# Reviewing a helical minibinder against an IclR family regulator

The target was an IclR family transcriptional regulator from Paraburkholderia, possibly a single domain of it: MDLSRPTLYRLLNTLEQNGFLASSGEPQRFRLGSSVAQLAHAWMANNTIAQLAQPMLRELWEATSETVALFVPEGTYRICVAELESPQPLSFRRGVGSREKLVLGASGRTILSQMPLSEDDLRRYLTDPDQDVAALAADLDAVRARGFGTSHHELIAGAVTVVAPFFNGANQVAGSVCIFGPKRARNR

The starting binder had 68 residues: MPDFSRLKRLVRRYGGGRQAYSLVKVYYAYSYLRDNPDDEDDEEEVTREFRKKWRKLKRELKRERRRR

A model of the two together, with the target as the first chain:
């Protein structure tokens, strides 16, 4: 961004006057203002996929007592649009609004597995230009065949993450649903 | 092992289609892998066992519908 200093400060002041930024201290430091929370609430309230999924997420959450989350694709990212946090003392969460490249986690790769993507199409999703596209394609084929993805060690050692595709009313992939929590010890 | 009866409500509400199948599968796979950490690389076995239990669940819900 190539703006003059006076223009930049006018923009910052306007954002602050409308509650999108708050500032304090000397030197002046900016943080997000309360209008951001109002926009986030409206965004969540108007999210059609999250609204469709809410009763289903609750059923899974009640059945498992684990954290359940819904992710949707946006460009090359997946966005968490709903999350029911585990009521248990040890709980896991991703955070509503959080973003991650689709290729980096089971949540995004499960979505990709349901999309008709060639190896050339997959290149736009890569985070590393030297990444093995053929290996990614094979992984996605395996996820599509199983109908779920897993991530035993991508987040926290000793955690289980399982992800399945979520479909819209036209039976097209619209996102993924994730359940994650701690592994149990396998002793008698 | 997972108790599919807890998800019968989900299937009654949304049918036995692709969406319900996916949601019940994620529940089953999570419960299995949580309880069987030494089997974490046996995802094909999880899928096979799930298909058997899914057919059983659908039959049971069909019988319940006929009784009502």
């Amino acid at each position: 961004m190539d703006l003059s200093r006076p223009t930049l400060y006018r923009l910052l002041n306007t954002l602050e006057q409308n509650g999108f930024l708050a500032s304090s201290g000397e030197p002046q430091r900016f943080r997000l203002g309360s209008s951001v929370a109002q926009l986030a609430h409206a965004w969540m309230a108007n999210n059609t996929i999250a609204q469709l999924a809410q009763p289903m997420l609750r059923e899974l959450w009640e059945a498992t007592s684990e954290t359940v989350a819904l992710f949707v694709p946006e460009g090359t990212y997946r966005i968490c649009v709903a999350e029911l946090e585990s009521p248990q003392p040890l709980s896991f969460r991703r955070g509503v609004g959080s973003r991650e490249k689709l290729v980096l986690g089971a949540s995004g790769r499960t979505i990709l597995s349901q999309m008709p993507l060639s190896e050339d199409d997959l290149r736009r999703y890569l985070t590393d230009p030297d990444q093995d596209v053929a290996a990614l394609a094979a992984d996605l084929d395996a996820v599509r065949a199983r109908g779920f993805g897993t991530s035993h060690h991508e987040l926290i050692a000793g955690a289980v993450t399982v992800v399945a595709p979520f479909f819209n009313g036209a039976n097209q992939v619209a996102g993924s649903v994730c359940i994650f929590g701690p592994k149990r010890a396998r002793n008698r | 092992m997972p108790d599919f009866s807890r998800l019968k409500r989900l299937v009654r509400r949304y049918g036995g289609g692709r969406q319900a199948y996916s949601l019940v599968k994620v529940y089953y796979a999570y419960s299995y892998l949580r309880d069987n950490p030494d089997d974490e690389d046996d995802e094909e076995e999880v899928t096979r066992e799930f298909r058997k239990k899914w057919r059983k669940l659908k039959r049971e819900l069909k019988r319940e519908r006929r009784r009502r």

Binder helix 2 lay across a largely nonpolar target surface running from M56 and L60 to the strands carrying V160–F167 and I179. Helix 1 faced the target's E59 and E62, while helix 3 reached its R146 and F148. All structures and binding effects here came from computer prediction, not from experiments. Each design carried two binder mutations and was compared with the baseline, the best design up to that point.

## The edges of the site

The first design changed Y to F at position 14 and E to P at position 43. Y14 had rested on target M56, while E43 had touched F148, formed a salt bridge with R146 and hydrogen-bonded to T150. Put simply, the binder was predicted to stick about as before, and the baseline stayed. F14 also reached target P55 and E59. P43 still lay against R146 and F148, suggesting that packing there mattered more than charge.

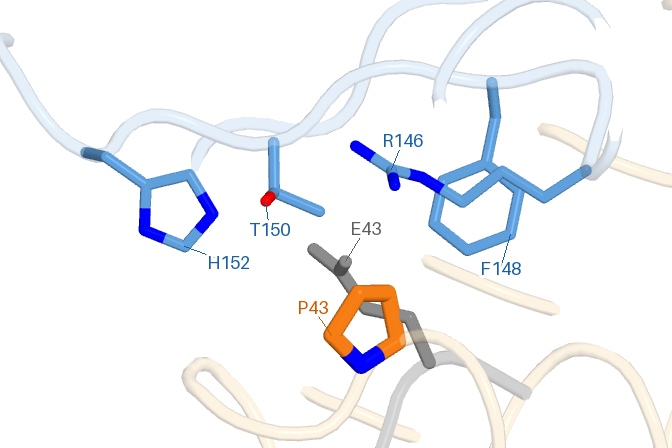
E to P at position 43 near target R146, F148 and T150, with the old side chain gray, the new one orange and target residues blue. Throughout, dashed lines are the polar contacts of just the one model drawn; the text goes by what most predictions agree on, which may be fewer bonds.

Next came R to E at position 9 and R to S at position 18. R9 had paired with target E59 and E62; R18 had packed against F167 and hydrogen-bonded to Q114 and the N171 backbone. This variant was predicted to bind less avidly than the baseline and was dropped. E9 had no lasting contact, and S18 kept only F167. An acid facing acids and a shortened side chain could each have contributed.

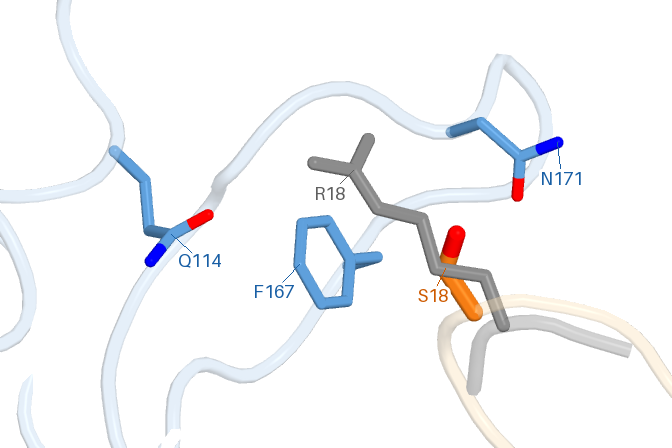
R to S at position 18, with target Q114, F167 and N171.

Another design changed R to L at position 18 and E to N at position 40, where the glutamate had touched target H152 and paired with K183. The pair did essentially nothing to predicted binding and was not kept. N40 lost its contacts, but L18 still packed against F167 and N171. Leucine's hydrocarbon bulk may have substituted for the arginine stem.

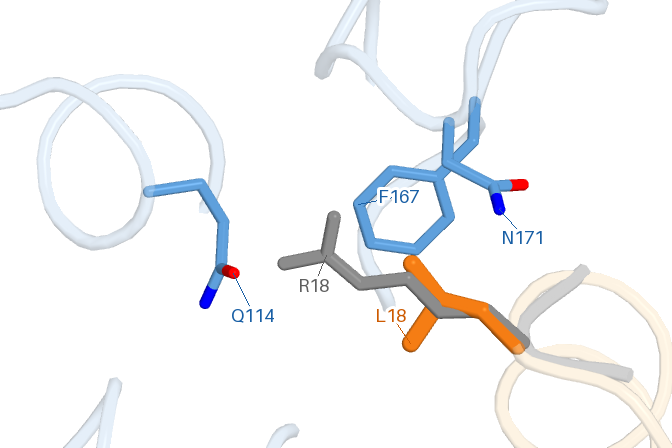
R to L at position 18, with target Q114, F167 and N171.

## Helix 2 and its neighbours

S to T at position 22 came with E to N at position 43. The serine had hydrogen-bonded to the target's P165 backbone, and the glutamate had engaged R146, F148 and T150. The computed effect on binding was negative, so the baseline stood. T22 touched target A164 and P165 without that bond, while N43, unlike proline, made no stable contact. Either loss could have mattered.

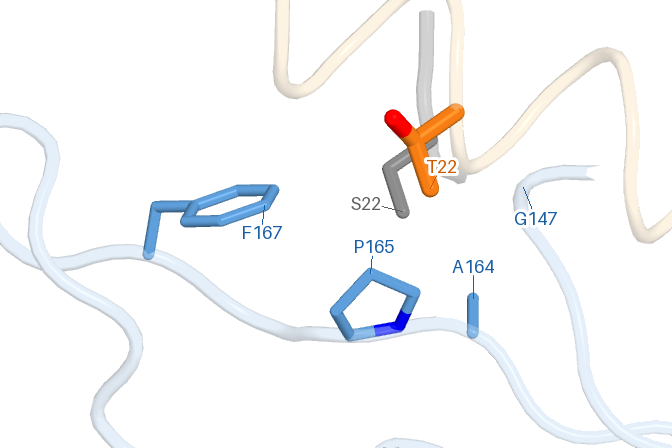
S to T at position 22, with target A164, P165 and F167.

The following design changed Q to I at position 19 and R to Y at position 34. Q19 had packed against target M56, F166 and F167, and R34 against R184; they also hydrogen-bonded to the F167 and R184 backbones, respectively. Interaction was predicted to be strongly disfavoured, and both mutations were discarded. I19 touched target I49, M56 and F166 but left F167, and Y34 kept only its packing. Both hydrogen bonds disappeared, as did those from binder R18 to Q114 and the N171 backbone, suggesting a less securely seated helix.

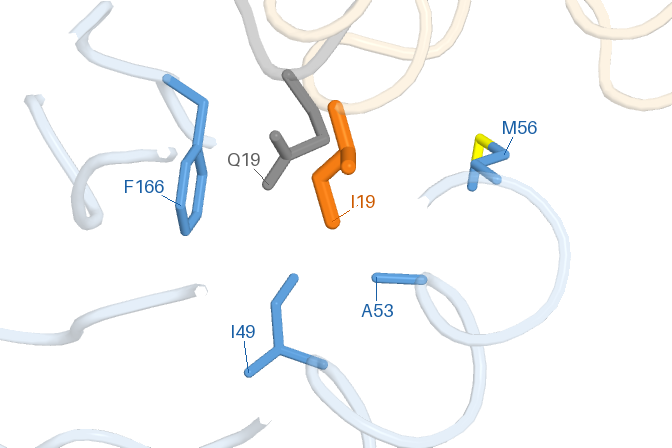
Q to I at position 19, with the old binder overlaid on the new pose and target I49, M56 and F166 shown.

R to E at position 9, removing the partner of target E59 and E62, was then combined with Y to V at position 27, whose ring had covered A63 and T64. The modelled interface was weaker than that of the baseline, which was retained. E9 only grazed E59, and V27 kept just T64. Charge repulsion and reduced coverage were both plausible causes.

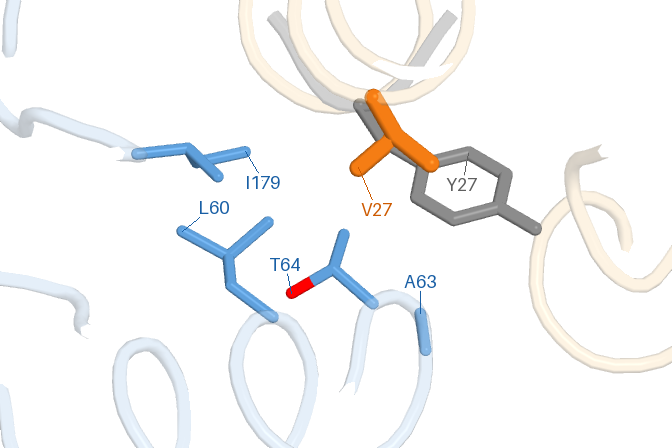
Y to V at position 27, with target L60, A63 and T64.

V to Y at position 26 accompanied R to E at position 34. V26 had nestled among target L60, V162, V163, A164 and I179, while R34 had lain against R184. In short, the binder was predicted to stick far less tightly, and the design was abandoned. The model could not place it reliably, so no new contacts could be read. Tyrosine may have been too large for the space valine filled.

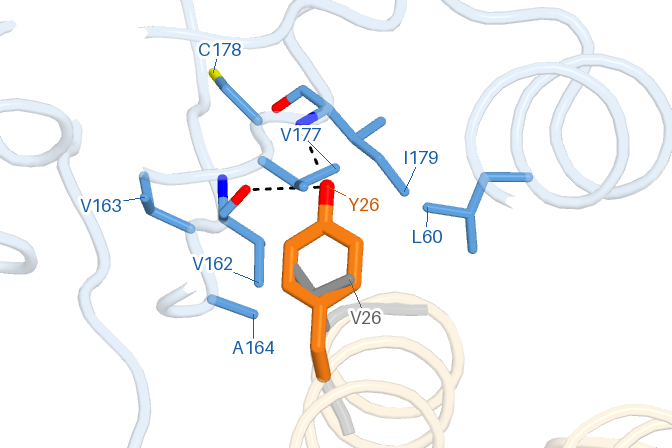
V to Y at position 26, with target L60, V162, A164 and I179.

Next were Q to E at position 19 and Y to F at position 30. Q19 had contacted target M56, F166 and F167; Y30 had hydrogen-bonded to E66 and covered V160, V162, I179 and F180. This variant was predicted to bind less avidly and was set aside. F30 lost the hydrogen bond but kept the packing and added T64. E19 merely brushed F167, perhaps because glutamate cannot donate a hydrogen bond to a backbone carbonyl.

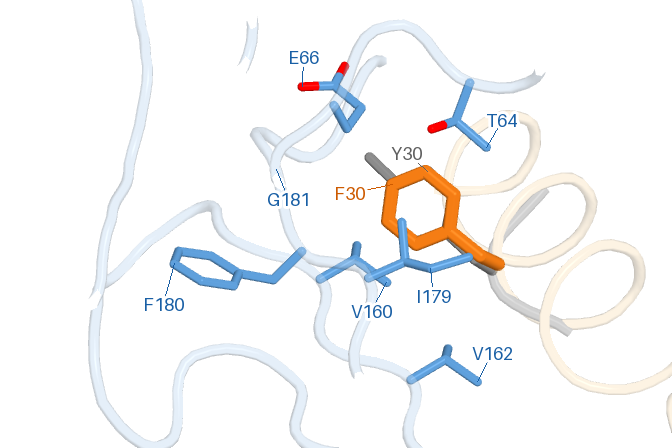
Y to F at position 30, with target E66, V160, V162 and I179.

Y to F at position 30, again removing the hydroxyl bonded to target E66, was also paired with K to M at position 53, which had no regular target contact. This pair improved predicted binding and became the baseline. F30 added target T64 and G181 to the ring's contacts, while M53 stayed off the interface. A nonpolar ring plausibly suited this patch, although an indirect contribution from M53 remained possible. The result also pointed to E19 as the previous design's liability.

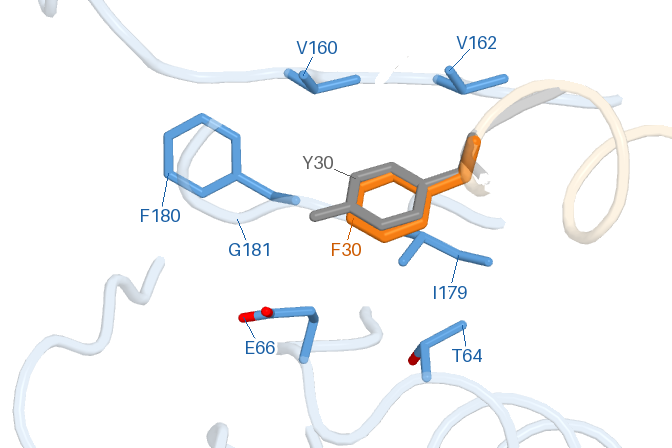
Y to F at position 30, with target T64, V162, I179 and G181.

## The F148 patch and the polar rim

R to E at position 18 came with E to D at position 43. In this baseline, R18 had contacted target F167 and N171, while E43 had packed against R146, F148 and T150 and hydrogen-bonded to T150 and H152. The predicted effect was strongly negative, and neither mutation was kept. E18 touched only F167. D43 formed a salt bridge with R146 but lost the rest, suggesting that charge pairing could not make up for reduced packing at the two positions.

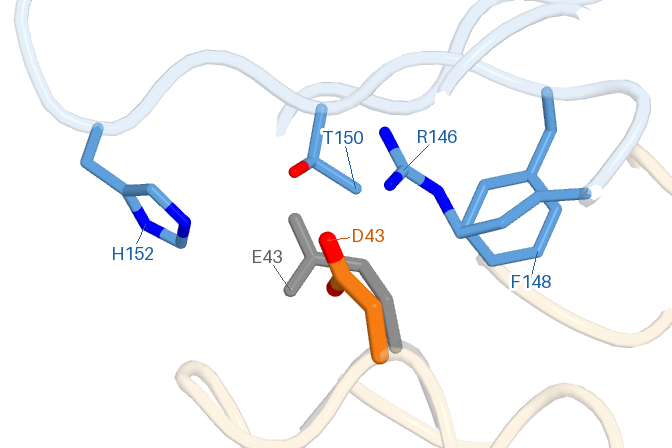
E to D at position 43, with target R146, F148, T150 and H152.

The next design changed L to I at position 10 and K to L at position 25. L10 had rested on target E59; K25 had touched G147 and F148 and hydrogen-bonded to the R146 backbone. Interaction was predicted to be favoured, and both mutations entered the baseline. I10 kept the same contact, and L25 stayed on G147 and F148 without the hydrogen bond. Leucine may have suited the aromatic neighbour better than a charged lysine, though neither mutation was tested alone.

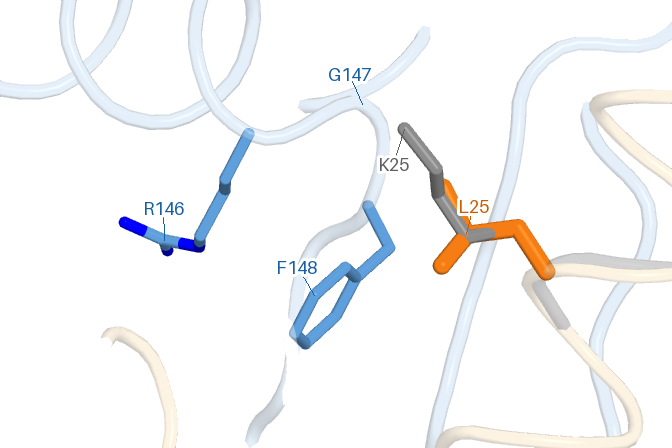
K to L at position 25, with target R146, G147 and F148.

R to V at position 6 was combined with E to P at position 43. R6 had touched target A63 and paired with E59; E43 had touched F148 and T150 and paired with R146. The modelled interface was about equal to that of the baseline, which stayed. V6 kept A63, and P43 kept R146 and F148. New salt bridges from binder E40 to K183 and E44 to R146 may have offset those lost.

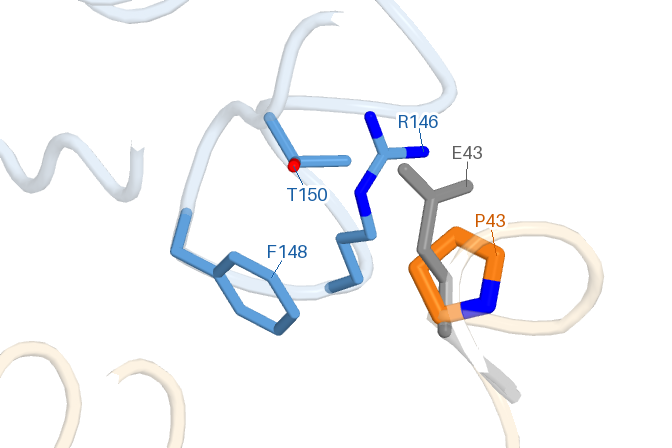
E to P at position 43, with target R146, F148 and T150.

Then came I to V at position 10 and R to E at position 34. I10 had touched target E59, while R34 had paired with E66, packed against K183 and R184, and hydrogen-bonded to the T64 and R184 backbones. The binder was predicted to stick less tightly, so both were dropped. V10 still touched E59. E34 gained a salt bridge with R184 but lost both hydrogen bonds and faced the like-charged E66, apparently a poor exchange. That this design still docked cast suspicion on Y26 in the earlier pairing.

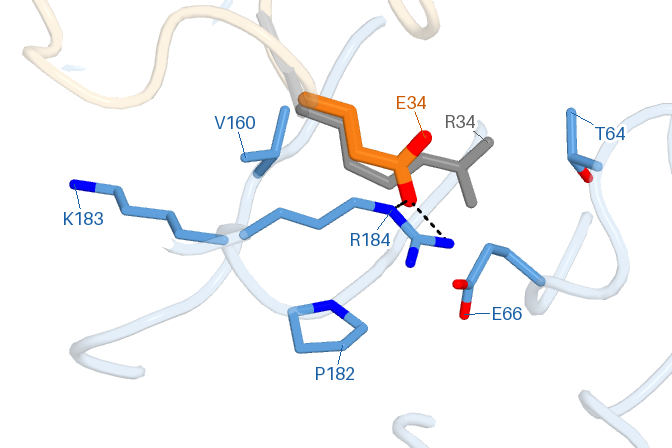
R to E at position 34, with target T64, E66, K183 and R184.

P to A at position 2, off the interface, accompanied E to P at position 43, which again replaced the partner of target R146, F148 and T150. This variant was expected to bind about as well as the baseline and was not adopted. A2 made no lasting contact, P43 retained R146 and F148, and binder E44 again paired with R146, possibly compensating.

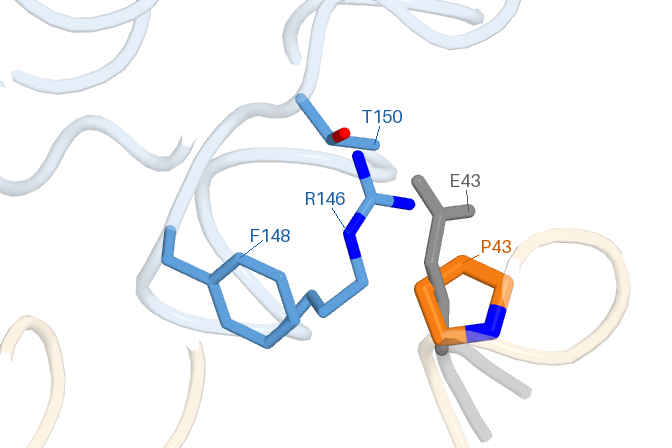
E to P at position 43, beside target R146, F148 and T150.

R to K at position 13 and D to E at position 38 replaced residues that had formed salt bridges with target E59 and R186, respectively. Predicted binding was essentially unchanged, and the baseline stayed. Neither new residue held a contact, suggesting that these peripheral bridges contributed little.

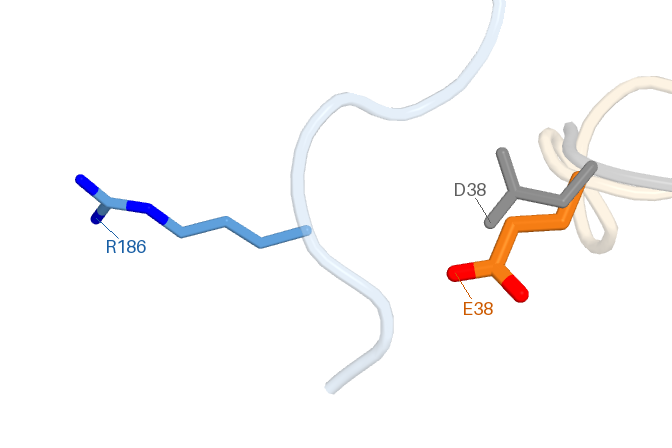
D to E at position 38, with target R186.

L to Q at position 23 came with R to S at position 51. L23 had packed against target M56, and R51 had hydrogen-bonded to the A145 backbone. The computed effect was negative, and the design was dropped. Q23 kept M56 and gained a hydrogen bond to the P165 backbone, while S51 lost contact. Placing an amide in nonpolar surroundings, or losing the arginine's reach, may have outweighed the new bond.

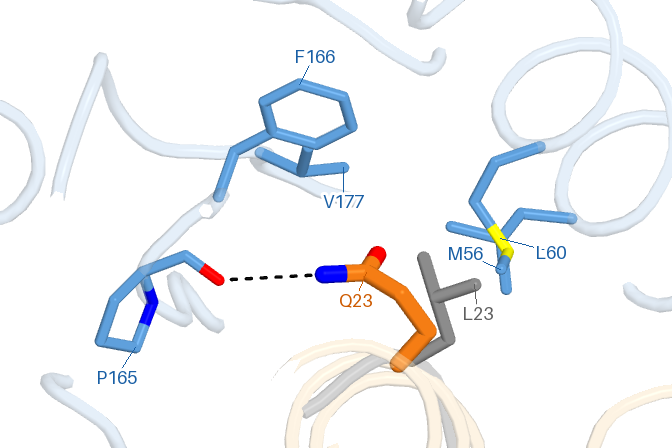
L to Q at position 23, with target M56, L60 and P165.

## The whole interface

The best design carried L to I at position 10, K to L at position 25, Y to F at position 30 and K to M at position 53. It was predicted to bind far better than the start, with a confidently modelled interface: MPDFSRLKRIVRRYGGGRQAYSLVLVYYAFSYLRDNPDDEDDEEEVTREFRKMWRKLKRELKRERRRR

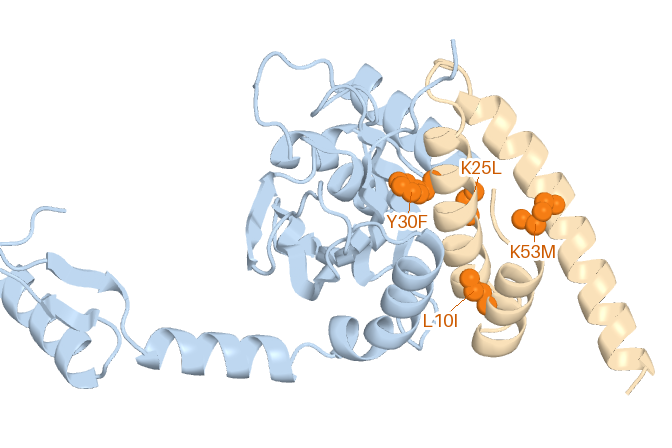
The final complex, with the target pale blue, the binder pale orange and side chains differing from the start as orange spheres.

The predictions favoured a nonpolar face on binder helix 2: L23 against target M56, L25 against F148, a compact V26 between L60 and the strands, an aromatic Y27 over A63 and T64, and F30 over V160, V162 and I179. Around it, they favoured binder Q19 and S22 bonding to the target backbone, and R34 reaching T64 and E66. Position 18 accepted arginine or leucine, and position 43 glutamate or proline, apparently because these preserved packing.

Since mutations came in pairs, individual preferences remained inferences. The predictions argued against acids at binder positions 9, 18, 19 and 34, a bulky ring at 26, a polar residue at 23, and short polar residues at 18 or 43. Several peripheral salt bridges appeared expendable, provided the central packing and backbone hydrogen bonds were preserved.